The target is a nuclear transport factor 2 family protein from Labrys.

Target sequence: MSDRDRIEAMVRETYARRCAGDIDGFMAMFGPEPRFRLAGDEILGDLTVEIRGHKDVRAVLERLTNAWDWSDYRVDAVVVDGDRAVVHGKGTMFYVPKQQRIATETLDILTIADGKITDFVEFCDTHMAARAMDLLPV

Starting minibinder: SKKRKEAEERFDKRFEKMIQRAIKAHGDISEEELKLYDVQDDLEKDFYMLLFDIREREKEEKKKK

Here is the predicted structure of the unmutated complex.
């Protein structure tokens, strides 16, 4: 099994844990000082602020993973280049007040060191998310 | 703290505007729909305040450096 195959397997396991709601197992895939950021314009406010440290990253990712119904989210592709993996995924979010499933798509960039995730940047349809959550500033 | 309370009030105003907009567009809001809006408010406010708290802590750490 190549190093590329080992990283892909580790990454796919990470997302399987996330989608199963295994937050302890999910966070165990991260190093001791991880960084997380949702990519987007500053108009989205605090959602785009880089979060540092295992405790704070857990708090944010737990909420992002569990605030929405992720049960039909699926990893479409994993592309590994060196110490980085790009994860393309698709699913729906169920937004309770609007009683609708909103199709969404993500592209995540992971940096891996010593078999652990050290940097996690998530790209999504930020306009759709901001509109659904009424987070757009006045 | 005062800053924290002001942040909560800003979030609450944003949510109230959302409710009023929904009433204007669709008329009455059922008791079940109100429960769903309450769930949304609780979840989004918790997330909003978490991010606020993290940012304030980082500002305090920068002042010490």
């Amino acid at each position: 099994m190549s190093d590329r195959d080992r990283i892909e397997a580790m990454v796919r396991e990470t997302y399987a844990r996330r989608c199963a709601g295994d937050i302890d197992g999910f966070m165990a895939m991260f190093g001791p000082e991880p960084r997380f950021r949702l990519a987007g314009d500053e108009i989205l406010g605090d959602l785009t602020v880089e979060i540092r440290g295992h405790k704070d990253v857990r708090a944010v990712l737990e909420r992002l993973t569990n605030a929405w119904d992720w049960s039909d989210y699926r990893v479409d592709a994993v592309v590994v280049d060196g110490d980085r993996a790009v994860v393309h995924g698709k699913g729906t979010m169920f937004y309770v007040p609007k009683q609708q499933r909103i199709a969404t798509e993500t592209l995540d960039i992971l940096t891996i060191a010593d078999g652990k995730i050290t940097d996690f940047v998530e790209f999504c349809d930020t306009h759709m998310a901001a509109r659904a959550m009424d987070l757009l500033p006045v | 703290s005062k800053k924290r309370k002001e942040a909560e009030e800003r979030f609450d105003k944003r949510f109230e505007k959302m409710i009023q907009r929904a009433i204007k567009a669709h008329g009455d809001i059922s008791e079940e729909e109100l429960k769903l809006y309450d769930v949304q408010d609780d979840l989004e406010k918790d997330f909003y305040m978490l991010l606020f708290d993290i940012r304030e802590r980082e500002k305090e750490e920068k002042k010490k450096k």

Every structure and binding effect described here is computed, not measured.

## Variant 1: L36Q and Q40Y

In the binder's second helix, L36 rests against target Q99, while Q40 hydrogen-bonds to target Y95 and touches P97. Versus the starting design, the variant is predicted to bind about equally well.

Y40 keeps target P97 and trades the Y95 bond for packing and a backbone hydrogen bond at M133, while Q36 only grazes P97. Gains and losses may cancel. The start remains the incumbent, the best design so far.

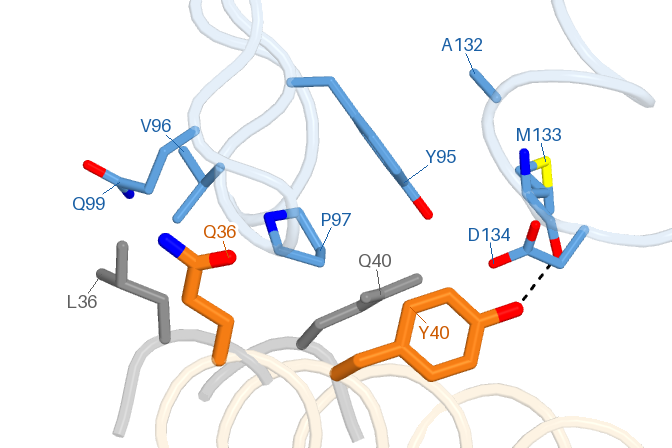
Q40Y and L36Q near target Y95, P97, Q99 and M133, with old side chains gray, new ones orange and target residues blue. Here and below, any dashes link polar atoms that lie close in one sampled model; the text goes by what most predictions agree on, which may be fewer bonds.

## Variant 2: L36F and E44Q

Binder L36 touches target Q99, and E44 hydrogen-bonds to target Y95. Once both are replaced, the binder is expected to grip more loosely than the incumbent.

No reliable bound structure emerges, so added bulk and lost charge both remain possible causes.

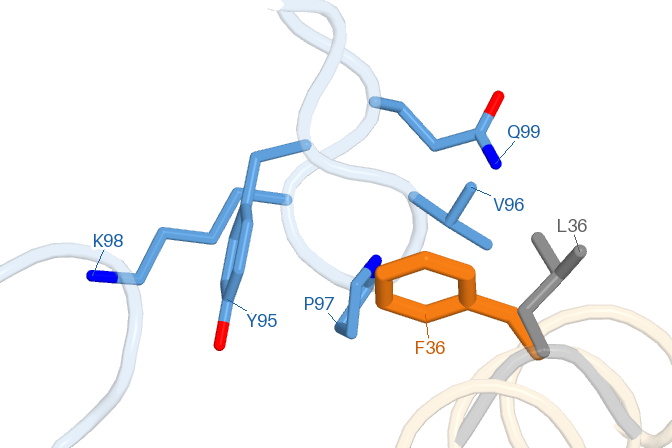
L36F, overlaid on the earlier pose, near target P97 and Q99.

## Variant 3: Q40R and D46Q

Binder Q40 contacts target Y95 and P97, and binder D46 forms a salt bridge with target R63. Binding is expected to decrease with these substitutions.

The binder's placement is uncertain. Glutamine cannot preserve the salt bridge, but the long, positive arginine could also be responsible.

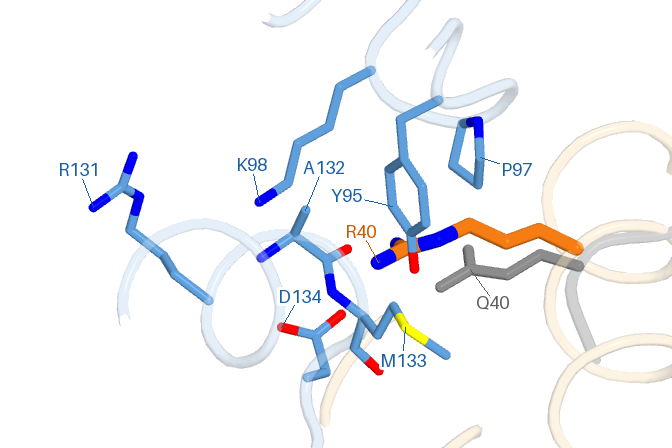
Q40R, overlaid on the earlier pose, near target Y95, P97 and K98.

## Variant 4: L36I and Q40N

Binder L36 meets target Q99, and Q40 reaches target Y95 and P97. The substitutions leave a weaker predicted binder.

The complex cannot be modelled confidently. Asparagine may be too short to reach Y95, or isoleucine's branching may suit the helix less.

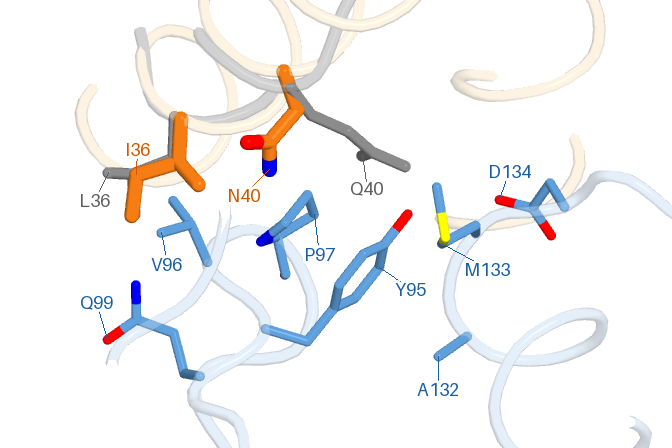
Q40N and L36I, overlaid on the earlier pose, near target Y95, P97 and Q99.

## Variant 5: I54V

Farther along helix 2, binder I54 lies against target D56. The computed result for valine is a loss relative to the incumbent.

No dependable pose results. Valine is one carbon smaller, so reduced packing is a plausible cause.

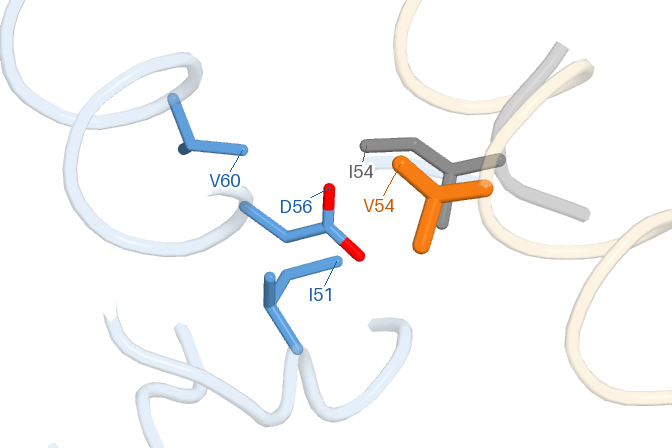
I54V near target I51, D56 and V60.

## Variant 6: I54K

Lysine now replaces the same isoleucine beside target D56. In the prediction, this appears to compromise binding.

Despite the opposite charge nearby, the binder finds no settled position. Together with valine, this suggests that isoleucine's nonpolar bulk matters.

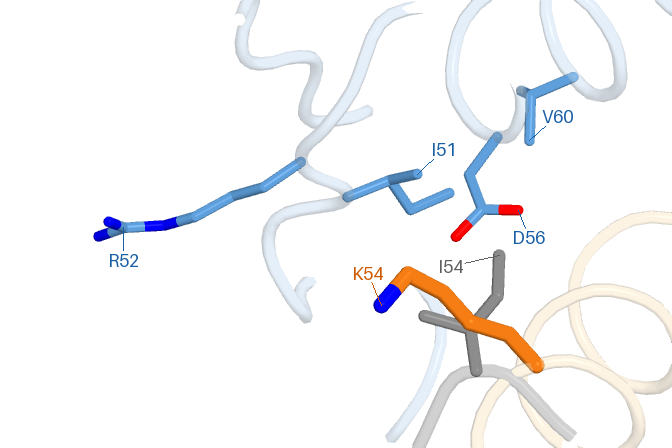
I54K near target I51, R52, D56 and V60.

## Variant 7: D46E and R57N

Binder D46 and R57 form salt bridges with target R63 and D56, respectively. Versus the incumbent, this variant is predicted to be the weaker binder.

Its pose is unresolved. Asparagine removes one bridge's positive partner and glutamate lengthens the other's negative partner, so either could contribute.

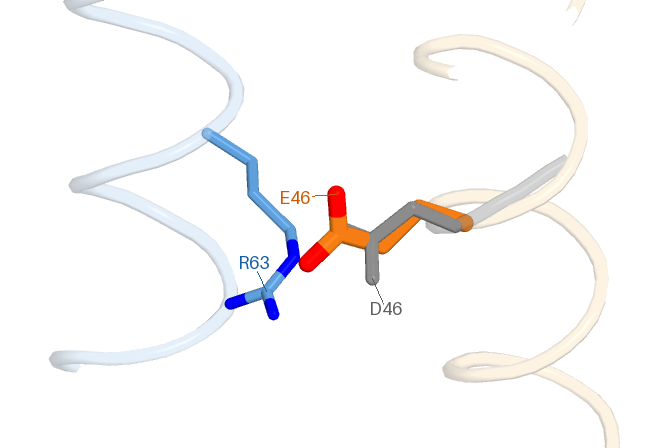
D46E, overlaid on the earlier pose, near target R63.

## Variant 8: M18N

In helix 1, binder M18 leans on D134 in a target loop. Once M18N is made, the binder is expected to grip more tightly.

N18 still touches target D134, binder I19 joins it, and binder R21 hydrogen-bonds to the target backbone at D134 and L136. A smaller, polar residue may let helix 1 settle against this loop. M18N is carried forward.

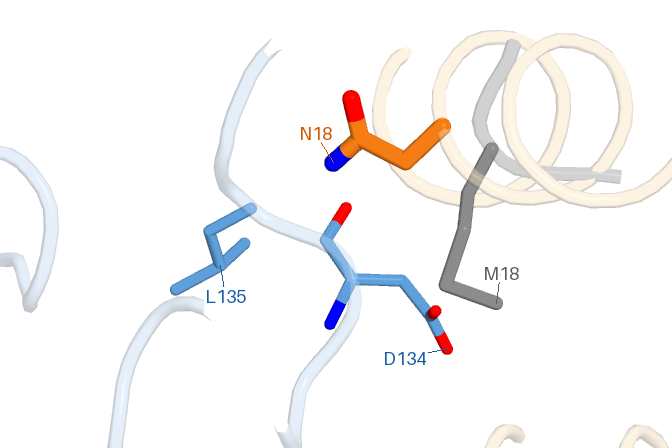
M18N near target D134 and L135, with the old binder overlaid on the new pose.

## Variant 9: Q40E and E44L

Binder Q40 now touches target P97 and hydrogen-bonds to D134 and the M133 backbone. Binder E44 bonds to target Y95 and touches M133. With both replaced, binding is expected to increase.

E40 takes over the Y95 bond and lies against target P97, K98 and D134, despite D134's like charge. Binder L44 keeps the M133 contact. Binder L43 gains target A67, and binder Y48 gains packing and a backbone bond at target L44, while binder R21 loses its backbone bonds.

Leucine plausibly suits the nonpolar methionine, though neither substitution is isolated. Both enter the incumbent.

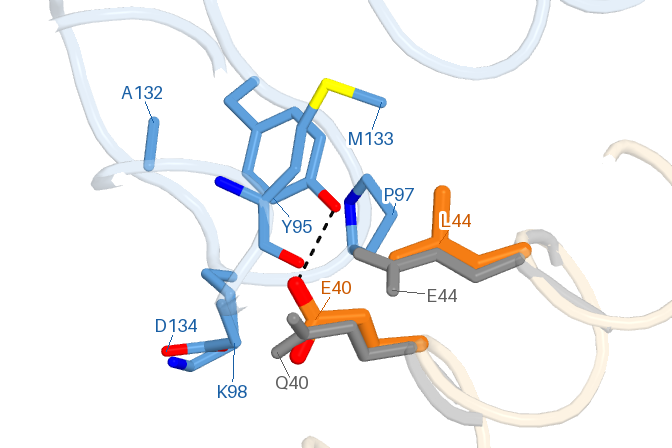
Q40E and E44L near target Y95, K98, M133 and D134.

## Variant 10: E16D and E40H

Binder E16, in helix 1, has no lasting target contact, whereas E40 bonds to target Y95 beside K98. The pair leaves a far weaker predicted binder.

No trustworthy pose is found. Histidine may fit poorly in glutamate's place, though aspartate could also destabilize helix 1.

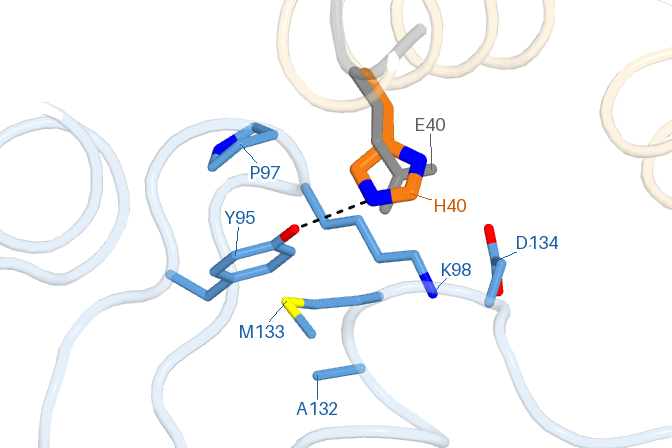
E40H near target Y95, K98 and D134.

## Variant 11: L50Q and R57K

Binder L50 nestles against A59, V60 and R63 on a target helix, and R57 pairs with target D56. The computed result is a large loss of binding.

The bound arrangement is uncertain. Glutamine may suit that largely nonpolar patch poorly, and lysine may miss arginine's bridging geometry.

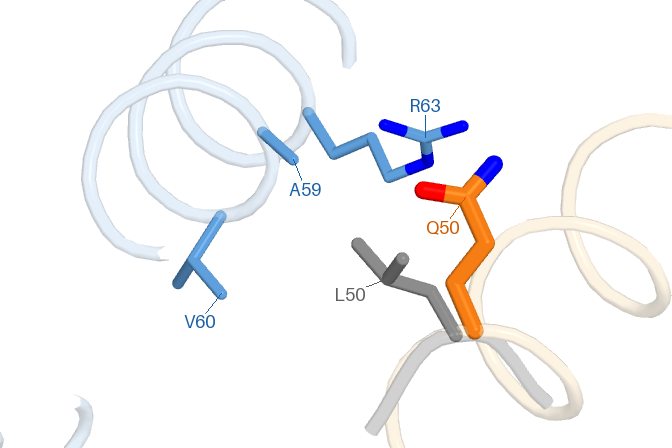
L50Q, overlaid on the earlier pose, near target A59, V60 and R63.

## Variant 12: E40D and R55E

Binder E40 bonds to target Y95, while R55 touches target D46 and V49 and bonds to the E50 backbone. As modelled, the substitutions appear to compromise binding severely.

Without a reliable pose, the reasons are tentative: aspartate may fall short of Y95, and E55 may repel target D46.

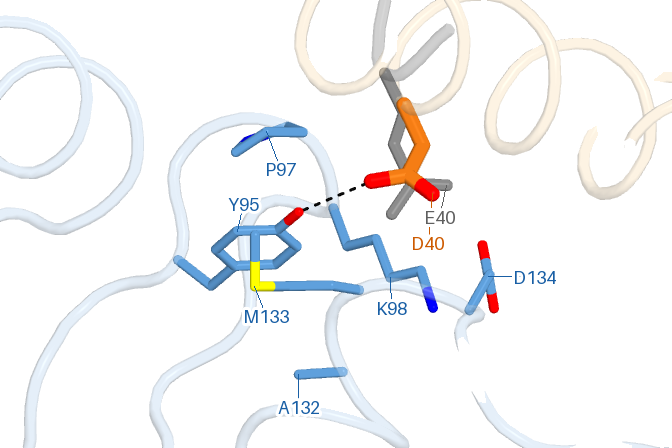
E40D near target Y95, K98 and D134.

## Variant 13: E40Q and F47L

Binder E40 sits between target Y95, P97, K98 and D134, and F47 contacts target L47, V60, R63 and L64. Versus the incumbent, the variant is predicted to be much weaker.

It cannot be placed with confidence, and this pair alone cannot separate losing the charge from losing the ring.

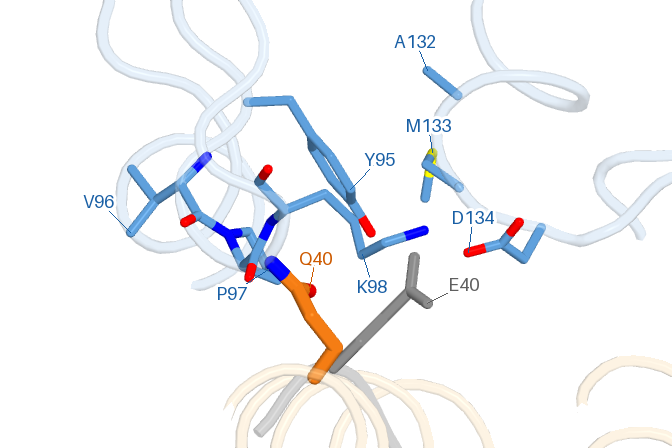
E40Q, overlaid on the earlier pose, near target Y95, P97 and K98.

## Variant 14: L43F

Binder L43, in helix 2, touches target A67 and P97. Once L43F is made, the predicted grip is far looser.

F43 keeps both contacts and adds target R63. Binder R55 trades its bond to the target E50 backbone for a salt bridge with target D46, while binder R21 and E40 lose packing on target V138 and D134, respectively. The rigid ring may shift the wider interface unfavorably.

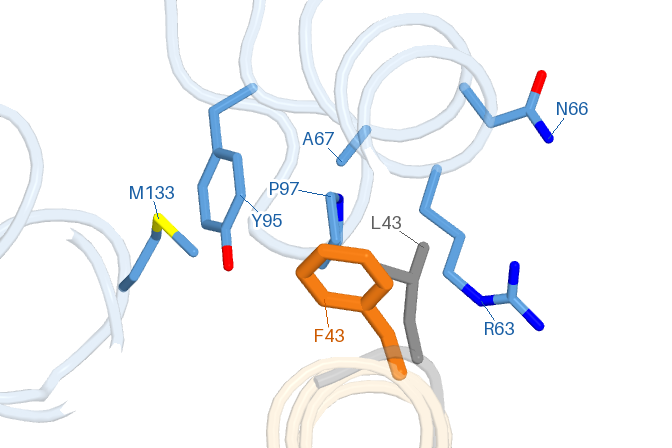
L43F near target R63, A67 and P97.

## Variant 15: H26N

Binder H26, in helix 1, makes no persistent target contact. With asparagine there, binding is expected to decrease sharply.

N26 makes none either, yet binder N18 and E40 lose their hydrogen bonds to the target D134 backbone and Y95, respectively, and some packing rearranges. Local contacts do not explain this; an indirect effect on the binder's fold is possible.

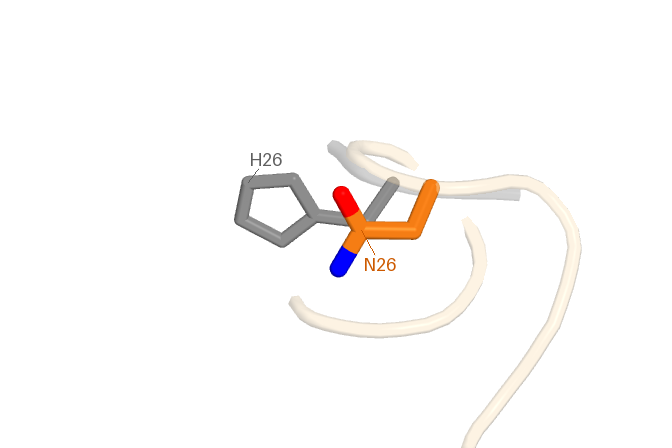
H26N, with the old binder overlaid on the new pose and no target residue close enough to draw.

## Variant 16: K17I and F47D

Binder K17, in helix 1, lacks a steady target partner, while F47 covers target L47, V60, R63 and L64. The substitutions leave a much weaker predicted binder.

No convincing pose emerges. Burying a charge among nonpolar residues is probably costly, even beside R63, although K17I may contribute.

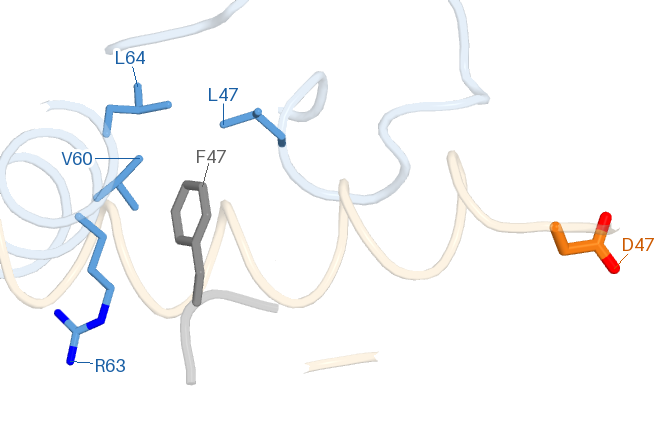
F47D, overlaid on the earlier pose, near target L47, V60, R63 and L64.

## Variant 17: L43M and F47L

Binder L43 meets target A67 and P97, and F47 occupies the patch around target V60 and L64. The computed result is a gain over the incumbent.

M43 keeps its neighbors and adds target N66, while binder L47 retains only target R63. Binder Y48 now reaches target L47, and binder D46 packs against R63. Flexible methionine may fit where phenylalanine at 43 does not, but neither substitution earns the credit alone.

Because F47L is tolerated here, E40Q becomes the likelier cause of variant 13's loss, unless M43 compensates for the missing ring. L43M and F47L are both kept.

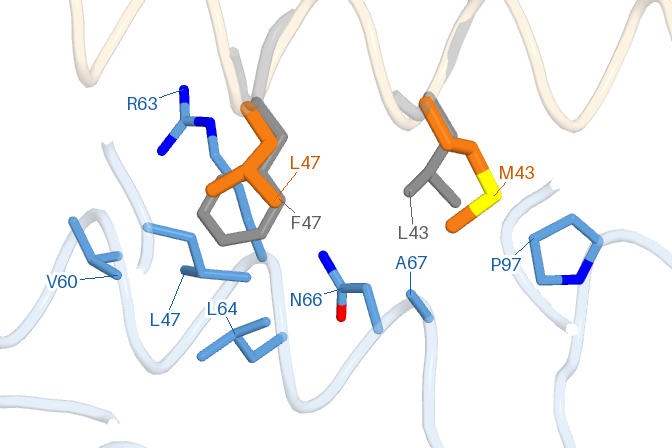
F47L and L43M near target R63, N66, A67 and P97.

## Variant 18: F15W and N18M

In helix 1, binder F15 brushes target M133 and D134, and N18 bonds to the D134 backbone. In the prediction, the pair appears to compromise binding greatly.

The pose is uncertain. Methionine's side chain cannot donate that hydrogen bond, and tryptophan may crowd the loop. The incumbent stays.

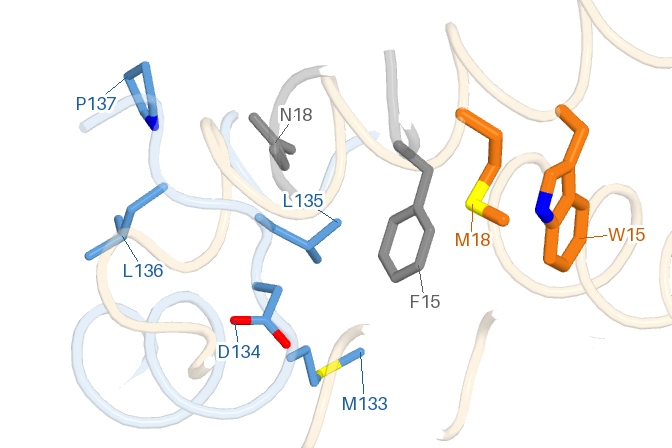
N18M and F15W, overlaid on the earlier pose, near target M133, D134 and L135.

## What this target wants

The best design is variant 17, which carries M18N, Q40E, L43M, E44L and F47L and is predicted to bind far better than the start.

Final sequence: SKKRKEAEERFDKRFEKNIQRAIKAHGDISEEELKLYDVEDDMLKDLYMLLFDIREREKEEKKKK

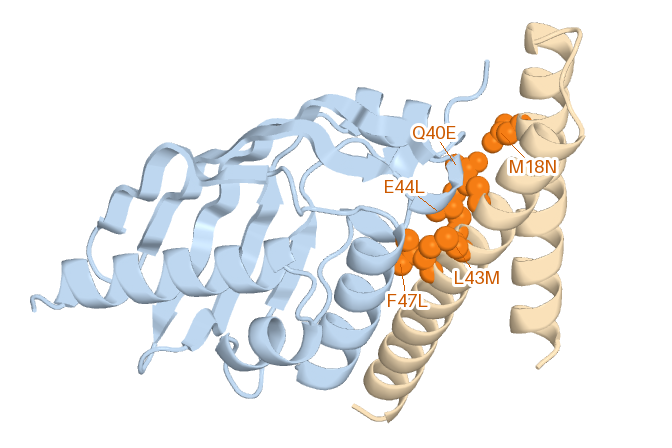
The final complex, with the target pale blue, the binder pale orange and side chains changed from the start as orange spheres.

The predictions favor a nonpolar face on binder helix 2: methionine at 43 against target N66, A67 and P97, leucine at 44 against M133, leucine or phenylalanine at 47 near R63, leucine at 50 against A59 and V60, and isoleucine at 54. Binder Y48 and L51 extend this face over target L47.

Around it, they favor specific polar partners: binder N18 for the target D134 backbone, E40 for target Y95, D46 for target R63, R55 for the target E50 backbone and R57 for target D56. Much of this evidence comes from paired substitutions, so individual roles remain inferences.

The predictions disfavor phenylalanine at binder position 43, valine or lysine at 54, and variants that put polar residues at 47 or 50 or replace E40. They also favor keeping binder H26, even though it has no steady contact with the target.